The target is molybdopterin-guanine dinucleotide biosynthesis protein A from Cyanophyceae, possibly a single domain of it: MLKDIIQVIPKENYKLYLNFEDNCEGVVDISQLVEFSGIFAPLQDLNYFQTVKVNPEWGTIYWSNGADLDSDVLYSVVISSSLDQ

The starting binder is a nanobody: QVQLQESGGGLVQPGGSLRLSCAASGSIEGYYLVGWYRQAPGKQRELVAAIRSGGSISYADSVKGRFTISRDNAKNTVYLQMNSLKPEDTAVYYCTALARGELKLYWGQGTQVTVSS

In silico complex, binder last:
């Protein structure tokens, strides 16, 4: 239970800008996290990838086919990147 | 599918040192992220240190210069060397790992670190 996602903005390629409820923010390359297979296979189509939305009830992001990404996973990626030395 | 087990926590005086170990049940080489979080009483979990694939390392500002994360891929083990401990470092410390492709952050059961006179 880390932090909820409050905003997602698709960027070029497979990148997403994410803003969390504690105002942590960053860009994540989703192609480095997922294999585009199974429920995530449609995400390889960038037009579809860019339809991502925030689920405000669960604080996750999701696509219309039911694929979603947990905030804990995305927060761990964003916070570790923002704290790089 | 990996299981993580922390050890090395305990009671230590301010200024002291501890080394935490996290044994993984299988290879964690190539994982997107391995790291340590902590949770103090009444607070949310916070990132302490992480190693990403490719080897880049991150530390929370509150621990920079005092803590060192490392791993031994041959032993499937991640370490946190904690020096110059302060009372505010008192927390349960959790080992974490994020496998590529699974989109799941694995957690250990936690090990208590208490820094007190």
């Amino acid at each position: 239970m880390l932090k909820d996602i409050i905003q997602v903005i698709p960027k070029e390629n497979y990148k997403l800008y994410l803003n969390f409820e504690d105002n942590c923010e960053g860009v994540v390359d989703i192609s480095q996290l997922v294999e585009f297979s199974g429920i995530f296979a449609p995400l390889q189509d960038l037009n579809y990838f860019q339809t991502v939305k925030v689920n405000p009830e669960w604080g996750t992001i999701y696509w219309s086919n039911g694929a979603d990404l947990d905030s804990d996973v995305l927060y761990s990626v964003v916070i570790s990147s923002s704290l790089d030395q | 599918q990996v299981q993580l087990q922390e050890s090395g926590g305990g009671l230590v005086q301010p200024g002291g040192s501890l080394r935490l170990s996290c044994a993984a049940s299988g290879s964690i080489e190539g994982y997107y992220l391995v790291g340590w979080y902590r949770q103090a009483p009444g607070k949310q979990r916070e990132l302490v240190a992480a190693i990403r694939s490719g080897g880049s390392i991150s530390y929370a500002d509150s621990v920079k210069g005092r803590f060192t994360i490392s791993r031994d891929n041959a032993k499937n083990t991640v370490y946190l060397q904690m020096n110059s401990l302060k009372p505010e470092d008192t927390a349960v410390y959790y080992c974490t790992a994020l496998a590529r492709g699974e989109l799941k952050l694995y957690w250990g059961q936690g090990t208590q670190v208490t820094v007190s006179s």

Residues are numbered sequentially along each chain, not by an antibody scheme. Every structure and binding effect here comes from computation rather than measurement.

The site centers on the target's helical stretch from Asp72 to Ser81 and the loop after it, containing Leu83 and Asp84. Nearby lies a hydrophobic patch of target Leu33, Val34, Phe40 and Leu69. The binder's CDR3 reaches this patch and the start of the helical stretch, CDR2 meets the far end, and Tyr32 of CDR1 rests against target Gln32, Leu33 and Val77. Each round mutates the reference, the best design so far, and is compared with it.

Problem: Is predicted binding diminished in the S58K+Y59F+L98I+L105M variant?

Solution: Yes, greatly. In the reference, CDR2's Ser58 hydrogen-bonds to the target's Ser80 backbone, while Tyr59 only grazes target Leu83. CDR3's Leu98 packs against target Val73, and Leu105 against Asp72 and Ser76. The variant has no reliable pose, so its contacts cannot single out a cause.

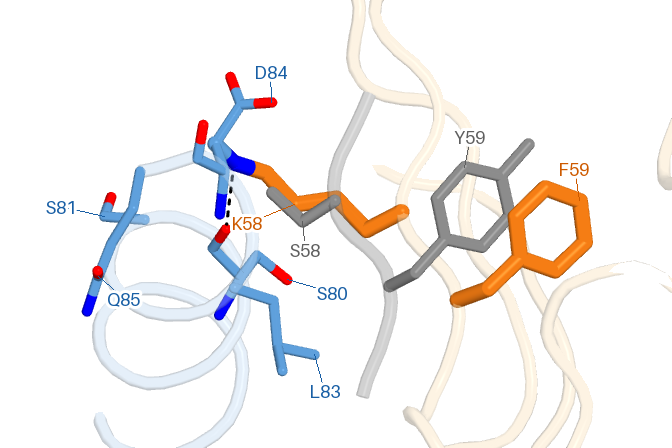
S58K and Y59F near target Ser80, Leu83 and Asp84, with old side chains gray, new ones orange and target residues blue. Throughout, dashed lines are the polar contacts of just the one model drawn; only those that persist from model to model count as bonds in the text.

Problem: Does Y59R tend to improve or spoil predicted binding?

Solution: It seems to do neither. Arginine, like tyrosine, just brushes target Leu83, suggesting that this CDR2 side chain contributes little here. Binder Leu103 loses touch with target Leu33, and the reference stays.

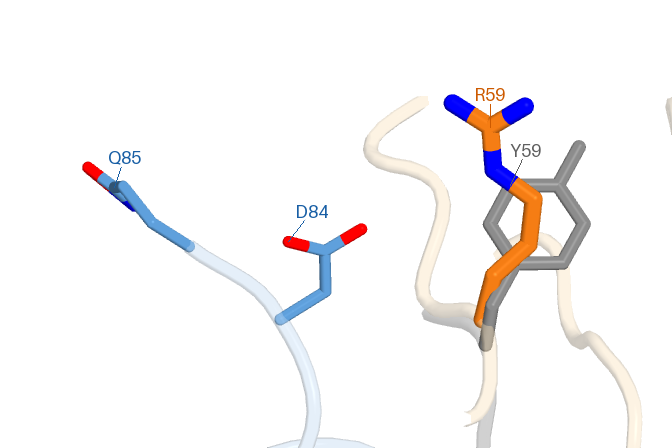
Y59R beside target Asp84 and Gln85.

Problem: True or false: S58M+L98W+R100T+L105N would cost the binder some predicted binding.

Solution: True, a great deal, and no dependable pose emerges. The mutations remove Ser58's hydroxyl, both leucines on the target helix, and CDR3's Arg100, which hydrogen-bonds to the target's Gln32 backbone. Tryptophan may crowd target Val73, but that effect is not isolated.

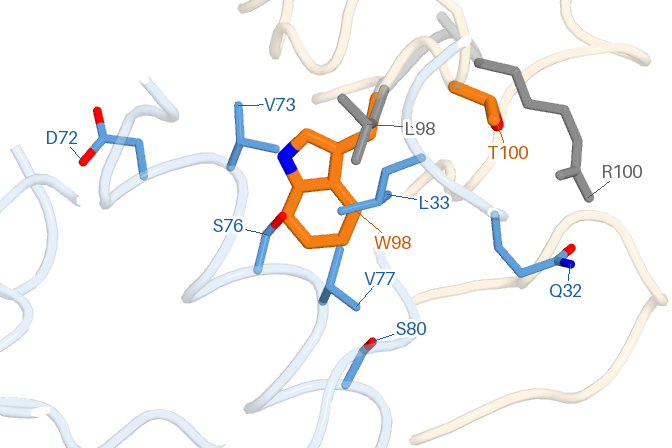
L98W and R100T overlaid on the reference pose, near target Gln32 and Val73.

Problem: Should I57T be avoided?

Solution: No, it boosts predicted binding and enters the reference. This CDR2 position becomes smaller and more polar, yet hardly reaches target Asp84 before or after. Binder Leu33 gains packing on target Ser80, while binder Tyr32 leaves target Gln32, so the benefit may be indirect.

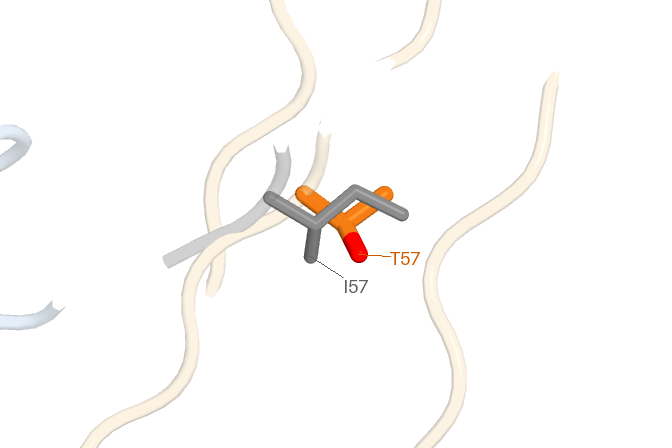
I57T, with no target residue close enough to draw.

Problem: True or false: with S58D+G101K+K104F+L105T, the binder is expected to bind less well than the reference.

Solution: True, far less well, with no reliable pose. Binder Ser58 now also hydrogen-bonds to target Asp84, which an aspartate might repel. In CDR3, Gly101 and Lys104 only skim the target, but threonine shortens the side chain covering target Asp72 and Ser76.

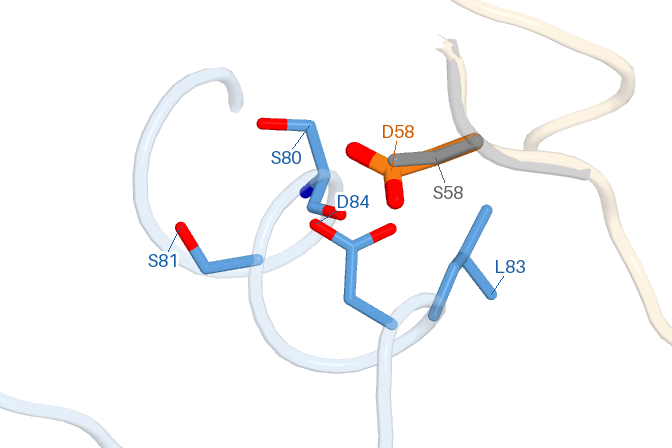
S58D overlaid on the reference pose, near target Ser80 and Asp84.

Problem: Does predicted binding survive S58K+L98I intact?

Solution: No, it weakens sharply. A long, charged lysine replaces the serine bonded to target Ser80 and Asp84, and a beta-branched isoleucine replaces the leucine on target Val73. Without a trustworthy pose, we can say only that the pair fares poorly in this background.

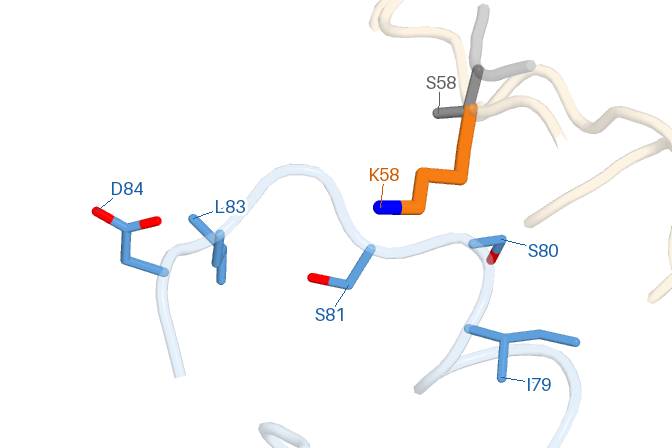
S58K near target Ser80, Leu83 and Asp84.

Problem: Is predicted binding diminished in the S58K+K104N variant?

Solution: Yes, severely, and the pose is again uncertain. Binder Lys104 has little contact to lose beside target Val73. Suspicion falls on Lys58, perhaps uncomfortable near the binder's equally positive Arg52, though it has not been tested alone.

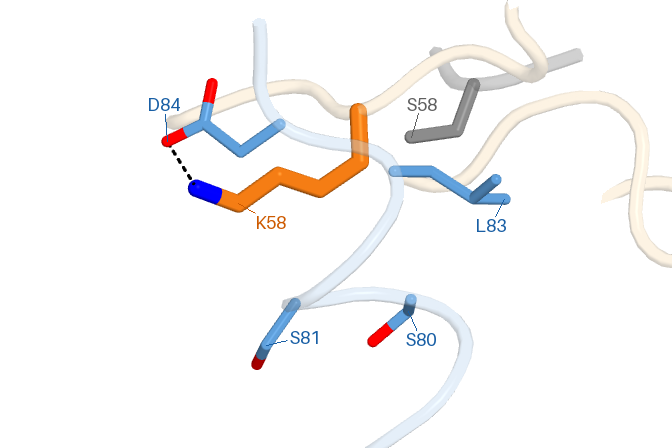
S58K beside target Ser81 and Asp84.

Problem: Does R52Y+L103Q tend to improve or spoil predicted binding?

Solution: It tends to spoil it badly, leaving no credible pose. Tyrosine cannot keep the salt bridge between CDR2's Arg52 and target Asp84. Glutamine puts a polar amide where CDR3's Leu103 meets oily target Val34, Phe40 and Leu69. Either change could matter.

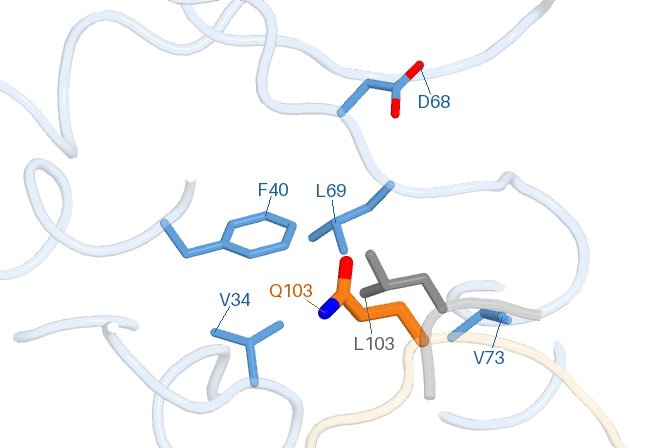
L103Q near target Val34, Phe40 and Leu69.

Problem: True or false: R52W+S58K+Y59R+L98I would cost the binder some predicted binding.

Solution: False; it gains binding in the model, and all four mutations join the reference. Trp52 trades the salt bridge for packing against target Ser80 and Ser81. Lys58 hydrogen-bonds to the target's Ser81 backbone and lies along Leu83 and Asp84. Arg59 makes a backbone-to-backbone hydrogen bond with target Asp84, and Ile98 still covers target Val73. Framework Tyr37 moves from target Leu2 to Ile79.

S58K+L98I fared badly as a pair, so context matters. Removing the binder's Arg52 may free space for the lysine, but no single mutation can claim the gain.

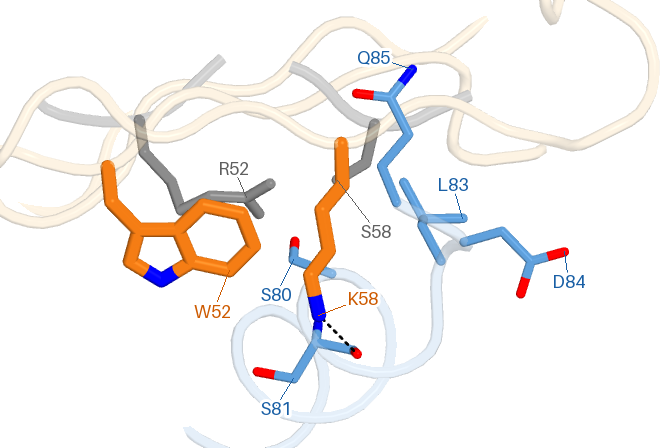
S58K and R52W near target Ser80, Ser81 and Asp84.

Problem: Should Y32I+T57S+R100Q+K104F be avoided?

Solution: Yes, predicted binding drops steeply. The binder's Tyr32 ring spans target Gln32, Leu33 and Val77, whereas isoleucine reaches only Leu33. Gln100 lacks the arginine's hydrogen bond to the target's Gln32 backbone. Binder positions 57 and 104 remain peripheral, making the first two losses the likelier causes.

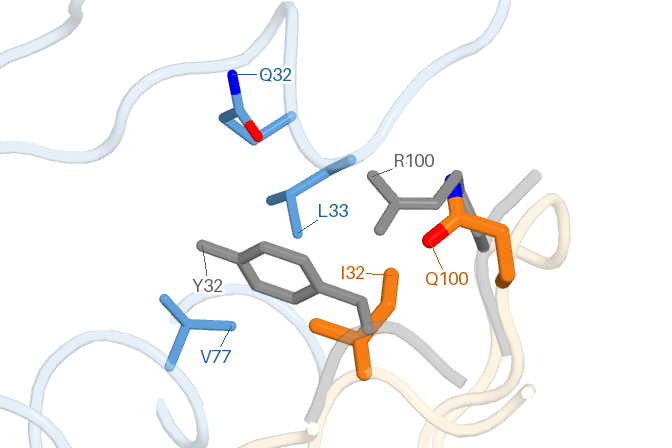
Y32I and R100Q near target Gln32, Leu33 and Val77.

Problem: True or false: with W52S+L103W, the binder is expected to bind less well than the reference.

Solution: True, by a wide margin. Little Ser52 makes no lasting contact where tryptophan covered target Ser80 and Ser81, and Lys58 loses its hydrogen bond. Trp103 keeps target Leu33, Val34 and Leu69 but misses Phe40, so extra bulk does not appear to fill the patch better.

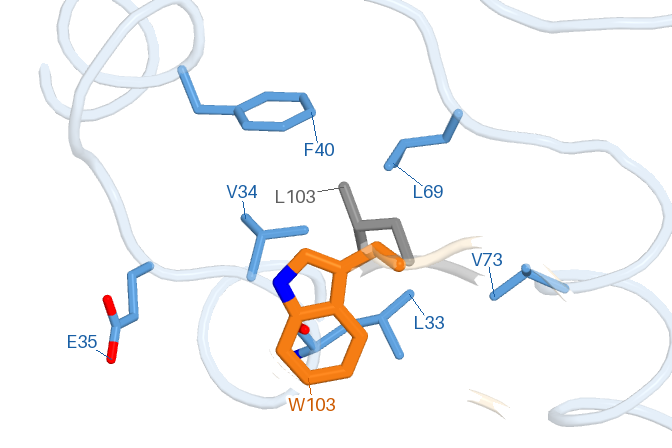
L103W near target Leu33, Val34, Phe40 and Leu69.

Problem: Does predicted binding survive Y32P intact?

Solution: No, it weakens greatly. Proline holds none of the tyrosine's contacts with target Gln32, Leu33 and Val77, and binder Lys58 also loses its hydrogen bond. This single mutation suggests that the tyrosine is an anchor, although proline may additionally distort CDR1.

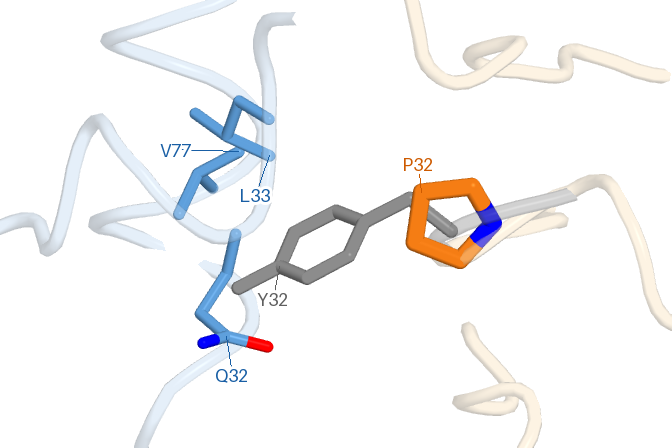
Y32P near target Gln32, Leu33 and Val77.

Problem: Is predicted binding diminished in the L33K+A50R+R100S+G101L variant?

Solution: Yes, drastically, and no convincing pose remains. CDR1's Leu33 packs against target Val77 and Ser80, with CDR2's small Ala50 near Ser80 and Leu83, so two long, charged replacements may be hard to bury. The CDR3 mutations also alter both residues that hydrogen-bond to the target's backbone at Gln32 and Leu33.

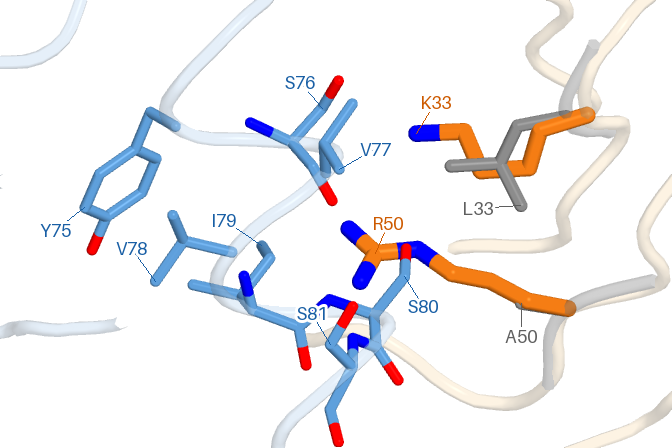
L33K and A50R overlaid on the reference pose, near target Val77 and Ser80.

Problem: Does W52Y tend to improve or spoil predicted binding?

Solution: It tends to spoil it. Tyrosine hydrogen-bonds to target Ser80 and the Ser81 backbone, but gives up tryptophan's packing. Binder Lys58 shifts its bond to the target's Leu83 backbone, and contacts with target Val77 and Ile79 are lost elsewhere. Broad coverage seems worth more here than added hydrogen bonds.

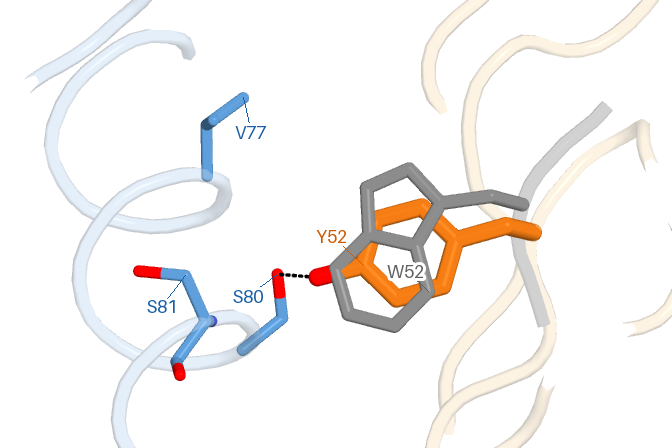
W52Y near target Val77, Ser80 and Ser81.

Problem: True or false: K58I would cost the binder some predicted binding.

Solution: True, the model shows a loss. Isoleucine packs against target Ser80, Leu83 and Asp84 but cannot supply lysine's hydrogen bond to the Ser81 backbone. Binder Arg59 also loses its bond to target Asp84, though Trp52 gains one. In this background, packing alone appears insufficient at position 58.

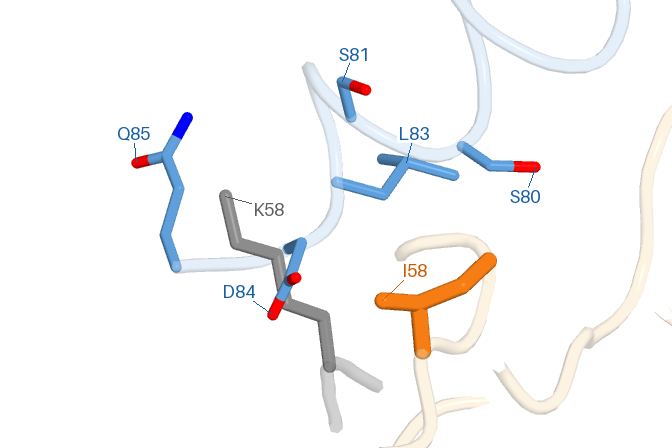
K58I near target Ser81, Leu83 and Asp84.

Problem: Should T57K+I98F be avoided?

Solution: Yes, predicted binding falls a long way, with no settled pose. Binder Thr57 scarcely meets target Gln85, whereas Ile98 sits against target Val73. As with the earlier tryptophan at 98, a ring may be too bulky, but neither is tested alone.

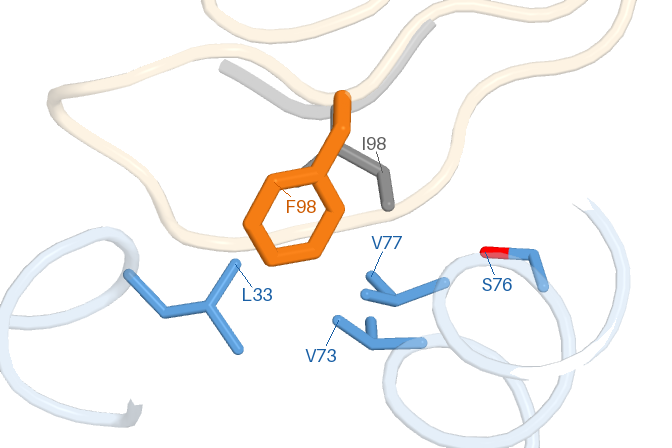
I98F overlaid on the reference pose, near target Val73 and Val77.

Problem: True or false: with Y32G+K58F+I98L+L103Y, the binder is expected to bind less well than the reference.

Solution: True, much less well, and it cannot be placed reliably. Glycine removes the CDR1 ring, phenylalanine removes Lys58's hydrogen-bond donor, and tyrosine brings bulk and a hydroxyl to the target's hydrophobic patch. Restoring Leu98 against target Val73 looks mildest, though the effects cannot be separated.

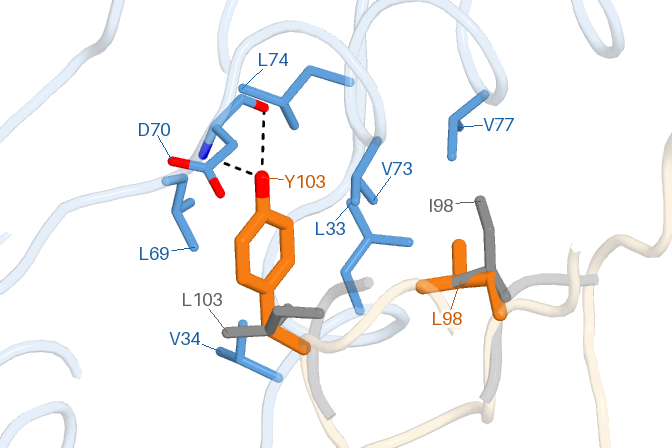
L103Y and I98L near target Val34, Leu69 and Val73.

Problem: Does predicted binding survive Y31F+A99D intact?

Solution: Yes, and it improves greatly, so both mutations join the reference. Neither position 31 in CDR1 nor 99 in CDR3 has a lasting target contact, before or after. However, binder Lys104 gains a salt bridge with target Asp70. The loops may be better arranged, but the contacts do not reveal which mutation helps.

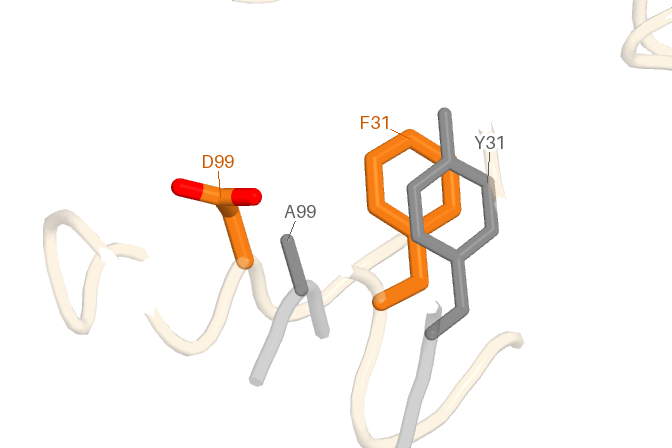
Y31F and A99D, with no target residue close enough to draw.

Problem: Is predicted binding diminished in the Y32R variant?

Solution: Yes, very much, leaving no reliable pose and the reference unchanged. A flexible, charged arginine presumably cannot replace a flat ring against target Gln32, Leu33 and Val77, in keeping with the other replacements of binder Tyr32.

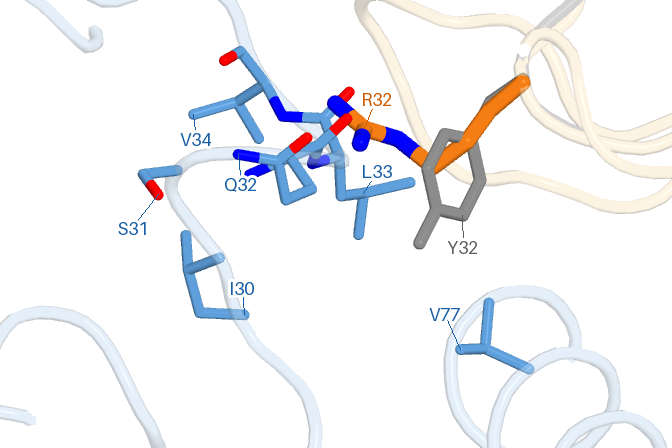
Y32R overlaid on the reference pose, near target Gln32, Leu33 and Val77.

The best design overall carries Y31F+R52W+I57T+S58K+Y59R+L98I+A99D and is predicted to bind far better than the start, with a confidently modelled interface: QVQLQESGGGLVQPGGSLRLSCAASGSIEGFYLVGWYRQAPGKQRELVAAIWSGGSTKRADSVKGRFTISRDNAKNTVYLQMNSLKPEDTAVYYCTAIDRGELKLYWGQGTQVTVSS

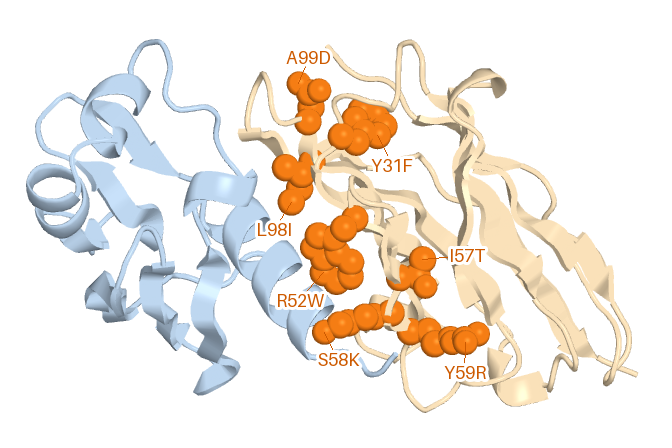
The final complex, with the target pale blue, the binder pale orange and side chains that differ from the start as orange spheres.

What does this target want from a binder? The predictions favor tyrosine at binder position 32, covering target Gln32, Leu33 and Val77. In CDR2 they favor a broad Trp52 over target Ser80 and Ser81, together with Lys58 donating a hydrogen bond to the Ser81 backbone and position 59 bonding through its backbone to Asp84.

They also favor medium-sized aliphatic side chains, though this evidence comes from combined mutations: binder Leu103 in the hydrophobic patch, and Leu33, Ile98 and Leu105 along the target helix. Framework Tyr37 and Leu47 cover target Ile79, and binder Lys104 pairs with target Asp70. Thr57 and the Phe31 and Asp99 pair seem to help indirectly.

The predictions argue against replacing the binder's Tyr32, shrinking Trp52 or making position 58 purely hydrophobic. More tentatively, they disfavor rings at 98, polar or bulky residues at 103, long charged residues at 33 and 50, and Lys58 without its accompanying CDR2 mutations.